# Substitutions in a nanobody designed against a Natronorubrum cytidine deaminase

Target, cytidine deaminase from Natronorubrum: MNETELLEAARDVQSDAHVPYSEYRVGAALETADGEVFVGCNLENANYSNSLHAEEVAVAEAVKNGHRDFARLAVSSGRRDGVTPCGMCRQTLAEFCDDDLLVICDEGEDEDPMEYTLGGLLPNTITEEMLE

Starting binder, a 122-residue nanobody (VHH): QVQLAESGGGLVQAGGSLRLSCAASGRGYKIRIIGWFRQAPGKERDFVAGISSATGYTYYADSVKGRFTITRDNYKNTLYLQMDSLKPEDTAVYYCKGLARDLDRNLVYPVWGQGTLVTVSS

Here is the predicted structure of the unmutated complex.
Amino acid sequence: MNETELLEAARDVQSDAHVPYSEYRVGAALETADGEVFVGCNLENANYSNSLHAEEVAVAEAVKNGHRDFARLAVSSGRRDGVTPCGMCRQTLAEFCDDDLLVICDEGEDEDPMEYTLGGLLPNTITEEMLE
Amino acid sequence: QVQLAESGGGLVQAGGSLRLSCAASGRGYKIRIIGWFRQAPGKERDFVAGISSATGYTYYADSVKGRFTITRDNYKNTLYLQMDSLKPEDTAVYYCKGLARDLDRNLVYPVWGQGTLVTVSS
Repeated sequence: MNETELLEAARDVQSDAHVPYSEYRVGAALETADGEVFVGCNLENANYSNSLHAEEVAVAEAVKNGHRDFARLAVSSGRRDGVTPCGMCRQTLAEFCDDDLLVICDEGEDEDPMEYTLGGLLPNTITEEMLE
Repeated sequence: QVQLAESGGGLVQAGGSLRLSCAASGRGYKIRIIGWFRQAPGKERDFVAGISSATGYTYYADSVKGRFTITRDNYKNTLYLQMDSLKPEDTAVYYCKGLARDLDRNLVYPVWGQGTLVTVSS
């Protein structure tokens, strides 16, 4: 699966998100080291401010299916703004993924995605990870 | 099991038009048809046109911009490629490509159709 297809998987799974309060849909596609792709979407909670994040759901699917080694993560949001994993999602990702995990963030249809490594993840202005 | 089925290929004279269709089916899967590719004899399979499943934004190879139009029918889960102003260099087997999600495991993988031949005579 190429980078564009991985990003499309993240875009597509957003439609399954449970977001009745914010309508802010996020999708994630996580590629294992052996090339399998697992997806997840965010789940909001009315009575509790802690939502389940798309990235964490994708990791849970992959881990539940016996995978512990990951190569790439694509993240997409329905707002078309740039999107990166939040600080809590980064901590969850760091539990299971190496610092060289490639993180591909959707910038919208009109723009190339932003690329980061998990270890180097910073605000959307960092480009040093693009050339690994 | 997942299936993509192309139709609408055939023989056409240069300057003519064809419309290709790709239909997806597969119980237990969510299938998104994402684009069209083509393979001329002795060549690699090349991208022709694509469409985002989330937004409907369309993408075209430079060689077909302004001549080909991709559209999607969500009710039929069918992707179309309208090909106008056809040229002999458009002669190829045309393939649709999709992403299939196994609904039990949320595992996603690429799938291809069997292909439909388009021949453009001069």

The site centres on the target's acidic N-terminal helix, which carries E5, E8, D12 and D16, and a neighbouring strand running from E36 to V39. In the starting model, binder K30, R32, K97 and R101 form salt bridges with the helix, and binder L99 rests against it. Binder residues 106 to 108 in CDR3 run alongside the strand, with backbone hydrogen bonds to target V37 and V39. CDR2 reaches target E8, R11, E109 and D110.

All structures here are predicted, and every binding outcome is computed from them rather than measured. Each round modifies the best design so far, called the parent. Residues are numbered sequentially along each chain, without an antibody numbering scheme.

## Round 1: Y109R

Relative to the parent, Y109R strengthens the predicted association with the target. Binder position 109, in CDR3, only grazes target M1, whether it holds tyrosine or arginine. The one other change is that binder V108 stops packing against target V37, so the contacts do not explain the gain. An extra positive charge may suit this acidic surface at longer range, although no new salt bridge appears. Y109R is carried forward.

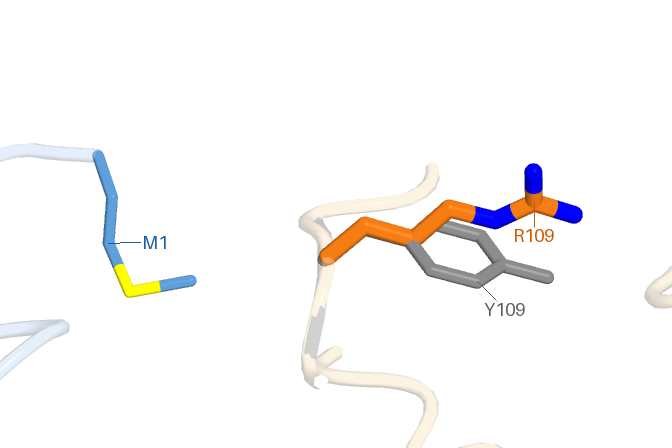
Y109R beside target M1, with the old side chain in gray, the new one in orange and target residues in blue. The close-ups each come from a single predicted structure, whose polar contacts are dashed; the text counts only contacts that most of the models share.

## Round 2: L99R + P110L

L99R + P110L pushes predicted binding sharply downward. In the parent, binder L99 in CDR3 lies against target E5, E8 and A9, while binder P110 makes only glancing contact with target M1. The variant cannot be placed on the target with confidence. Arginine might seem a good match for the two glutamates, but it may be too long and polar for a spot where leucine fits against the helix. Replacing the proline could also loosen the loop. Either substitution could be responsible, and neither is kept.

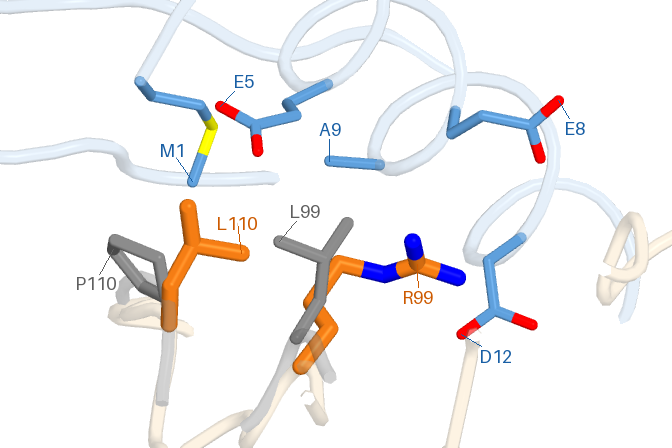
L99R + P110L with target M1, E5, E8, A9 and D12.

## Round 3: R101T + R105T

Introduced into this binder, R101T + R105T is a major setback for predicted binding. Both positions are in CDR3. Binder R101 forms a salt bridge with target D16 and packs against target V39, linking the helix to the strand, whereas binder R105 merely brushes target F38, E61 and N65. With two threonines, no reliable complex emerges. The pair removes two positive charges and shortens both side chains. The parent's contacts make R101 the likelier source of the loss, but this round cannot separate the two. The parent is retained.

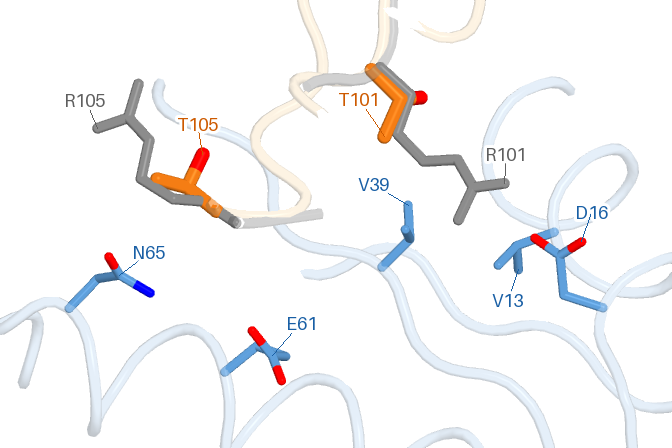
R101T + R105T with target V13, D16, V39, E61 and N65.

## Round 4: R101S

Relative to the parent, R101S probably binds far worse, according to the prediction. Binder R105 is intact this time, yet the model again finds no dependable binding position, so shortening residue 101 is enough to cause a large loss. Serine presumably can neither reach target D16 nor cover target V39 as the long arginine side chain does. The substitution is dropped.

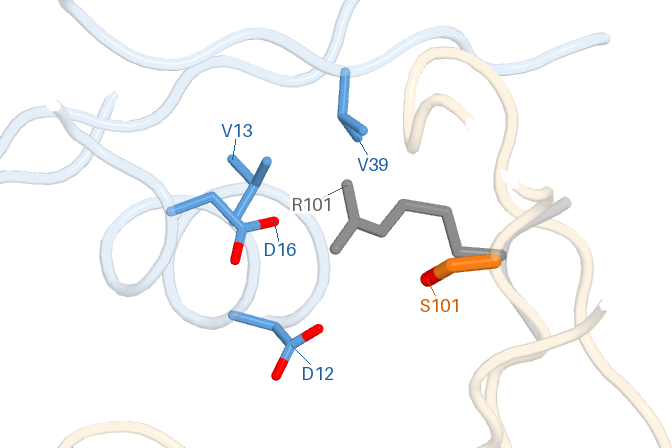
R101S, laid onto the parent's pose, with target D12, V13, D16 and V39.

## Round 5: L99V

Where L99V is made, this binder's predicted affinity falls steeply. The parent's leucine packs against target E5, E8 and A9, and the valine variant has no well-defined placement. Valine is also hydrophobic, but it is one carbon shorter and branches next to the backbone, so it may fall short of the helix surface. Together with round 2, this suggests that size and shape matter at binder position 99. L99 stays.

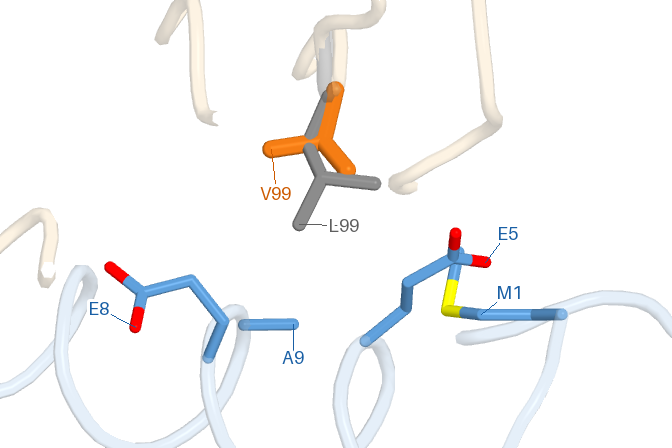
L99V, laid onto the parent's pose, with target M1, E5, E8 and A9.

## Round 6: I34H + R101Y

The computed result for I34H + R101Y is a probable gain in affinity. At binder position 34 in CDR1, isoleucine packs against target E5, whereas histidine packs against target E8, one helical turn along. At binder position 101, tyrosine gives up the salt bridge to target D16 but keeps the packing on V39, and it both packs against and hydrogen-bonds to target D12.

The surrounding contacts shift as well. Binder R32 gains a salt bridge to target D16 and a hydrogen bond to the backbone of D12. Binder S53 trades its hydrogen bonds with target E8 for one with D12, and binder K30 loses its hydrogen bond to target S15. The gain plausibly comes from this denser network around D12, with R32 taking over the pairing with D16. Neither substitution can be credited alone, and both are carried forward.

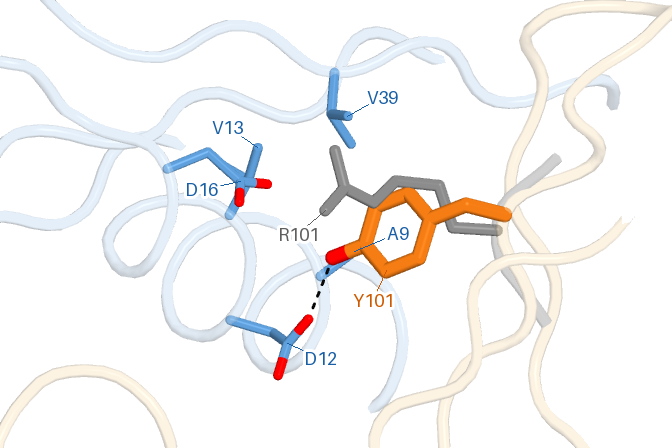
R101Y with target A9, D12, V13, D16 and V39.

## Round 7: Y101F

Relative to the parent, Y101F greatly weakens the predicted association. Phenylalanine keeps the ring that packs against target D12 and V39 and lacks only the hydroxyl, yet the variant yields no trustworthy pose. The hydrogen bond to D12 therefore appears important. Across the variants at binder position 101, the favored residues, arginine and tyrosine, both combine enough length to cover V39 with a polar tip that can engage an aspartate. Serine and threonine lack the length, and phenylalanine lacks the tip. Y101 is retained.

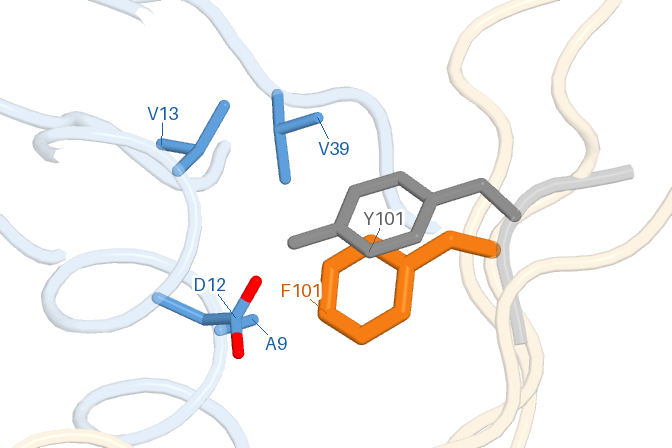
Y101F with target A9, D12, V13 and V39.

## Round 8: H34M

H34M drives modelled binding far downward. Binder H34 packs against target E8 in the parent, and with methionine the complex is no longer confidently predicted. A compact, polar ring may suit this acidic neighbour better than a flexible, nonpolar chain. Polarity is unlikely to be the whole explanation, since isoleucine occupies the position in the earlier parents, although alongside R101 and with a different contact. H34 stays.

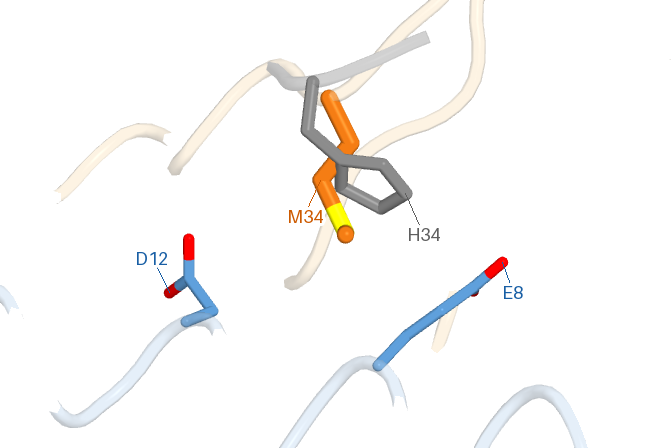
H34M, laid onto the parent's pose, with target E8 and D12.

## Round 9: N106S

Introduced into this binder, N106S is an essentially neutral change for predicted binding. Binder N106, in CDR3, hydrogen-bonds to and packs against target E61, on a second helix. Serine preserves the hydrogen bond and packs against target F38 instead. Either small polar side chain seems able to serve E61, and the exchange of packing partners apparently costs little. With no clear gain, the parent keeps N106.

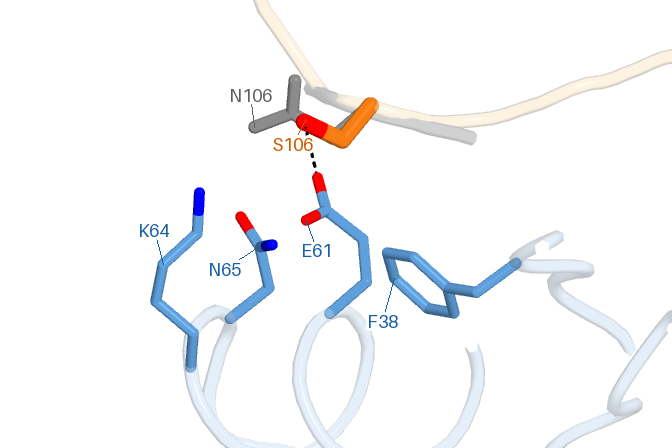
N106S with target F38, E61, K64 and N65.

## Round 10: L107P

Relative to the parent, L107P is expected to bind much worse. Binder L107 packs against target E36 and F38 on the strand, and the proline variant has no convincing docked arrangement. Proline restricts the backbone and lacks an amide hydrogen. It may therefore distort the stretch of CDR3 in which the next residue, binder V108, pairs with the backbone of target V37. The substitution is discarded.

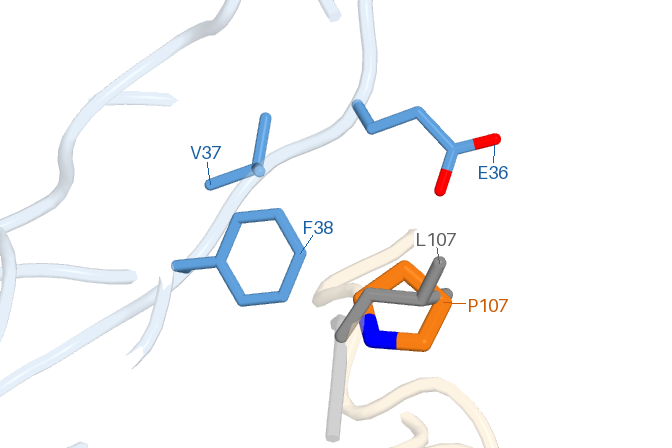
L107P, laid onto the parent's pose, with target E36, V37 and F38.

## Round 11: Y29S + I33P

Where Y29S + I33P is made, computed affinity drops heavily. Neither of these binder CDR1 residues has a persistent contact with the target in the parent, yet the variant cannot be positioned reliably. Lost side-chain contacts thus offer no explanation, and the effect may be indirect. A proline between binder R32 and H34 could misalign both, while removing the tyrosine ring could unsettle the loop. The two effects are not separated, and neither substitution is kept.

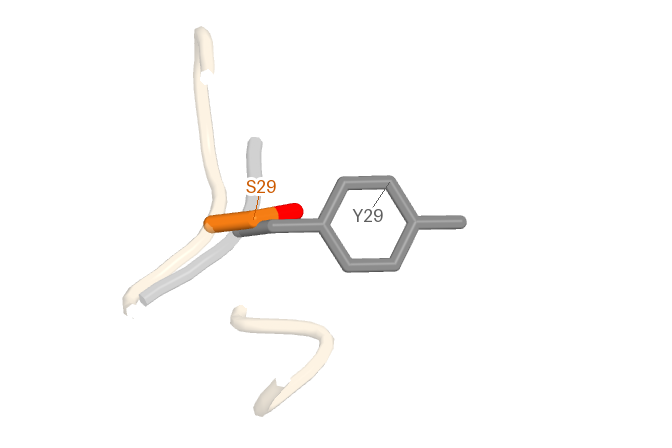
Y29S, with no target residue close enough to be drawn.

## Round 12: A54K

For A54K, the prediction points to a large loss in affinity. In the current parent, binder A54 in CDR2 packs against target Q14 and S15, and its backbone hydrogen-bonds to S15. The lysine variant gives no credible complex. Such a close approach probably leaves little room for a long side chain, so the added positive charge brings no evident benefit even on an acidic target. A54 is retained.

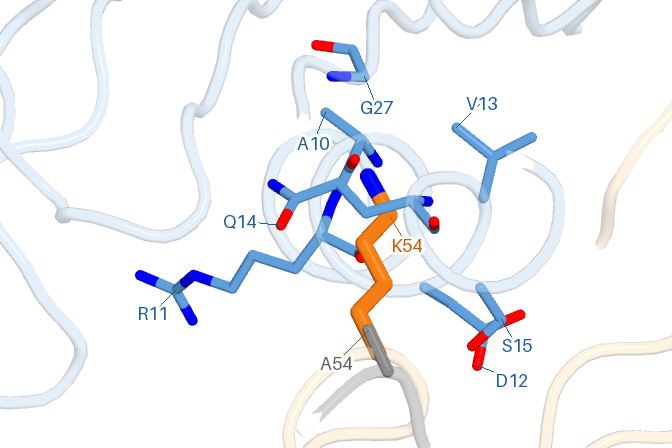
A54K, laid onto the parent's pose, with target R11, D12, Q14 and S15 among the surrounding residues.

## Round 13: P110G

Relative to the parent, P110G severely weakens the modelled association. Binder P110 now packs against target M1 and E5, at the start of the helix, and with glycine the binder's placement becomes uncertain. Glycine removes both the packing surface and the backbone restraint of the proline ring. A need for that restraint would also fit round 2, although L99R accompanies the leucine there. P110 stays.

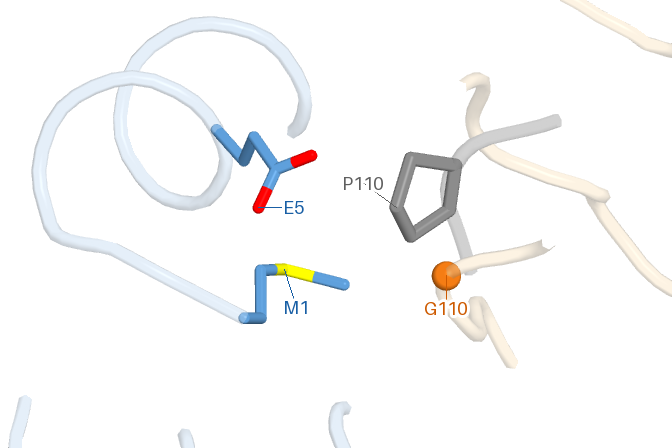
P110G with target M1 and E5.

## Round 14: L107V

L107V pushes predicted binding upward. Valine at binder position 107 packs against the same target residues as leucine, E36 and F38, and the neighbouring binder N106 gains packing on F38. The shorter side chain may let the loop settle closer to the target. Valine also favors an extended backbone, which should suit a segment lying along a strand, whereas the proline of round 10 would tend to disrupt it. L107V is carried forward.

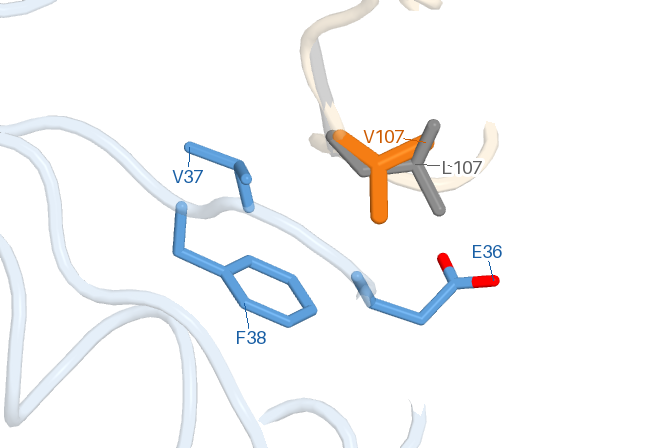
L107V with target E36, V37 and F38.

## Round 15: R32G + Y59Q

Introduced into this binder, R32G + Y59Q is a severe setback for computed binding. Binder R32 in CDR1 forms salt bridges with target D12 and D16, packs against D12 and hydrogen-bonds to its backbone. Binder Y59 in CDR2 packs against target E109. With both replaced, no pose is well supported. Glycine can supply none of the arginine's side-chain interactions, which makes R32G the likelier cause, but a contribution from Y59Q cannot be excluded. Neither is kept.

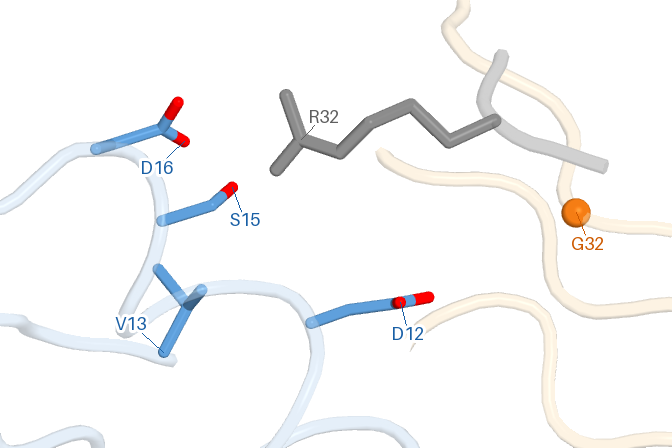
R32G with target D12, V13, S15 and D16.

## The final design

The best design is the product of round 14 and carries I34H + R101Y + L107V + Y109R. It is predicted to bind far better than the starting nanobody, although its modelled interface is only moderately confident.

Final sequence: QVQLAESGGGLVQAGGSLRLSCAASGRGYKIRIHGWFRQAPGKERDFVAGISSATGYTYYADSVKGRFTITRDNYKNTLYLQMDSLKPEDTAVYYCKGLAYDLDRNVVRPVWGQGTLVTVSS

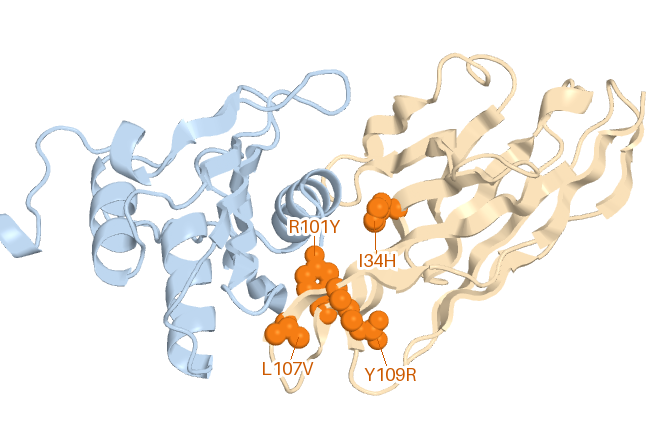
The final complex, with the target in pale blue, the binder in pale orange and the side chains that differ from the start as orange spheres.

## What the predictions favor for this target

Along the target's acidic helix, the predictions favor basic side chains placed to pair with carboxylates: binder K30 with D16, R32 with D12 and D16, and K97 with E5 and E8. Binder position 101 does best with a long side chain ending in a hydrogen-bond donor, such as the tyrosine that spans target D12 and V39, here accompanied by binder H34 against target E8. Close packing is supplied by binder L99 on target A9 and D12, P110 on target M1 and E5, and the small A54 on target Q14 and S15.

Along the target's strand, the models prefer a compact, branched hydrophobic residue at binder position 107, next to the backbone pairing of binder V108 with target V37. Asparagine or serine at binder position 106 serves target E61. Arginine is favored over tyrosine at binder position 109, without a direct contact to explain it.

The predictions argue against shortening binder residues 99 or 101, removing the Y101 hydroxyl, and placing methionine at 34, lysine at 54, proline at 107 or glycine at 110. Paired substitutions also suggest caution in removing R32 or altering the CDR1 residues that may support it. Positive charge appears useful only where the side chain also fits.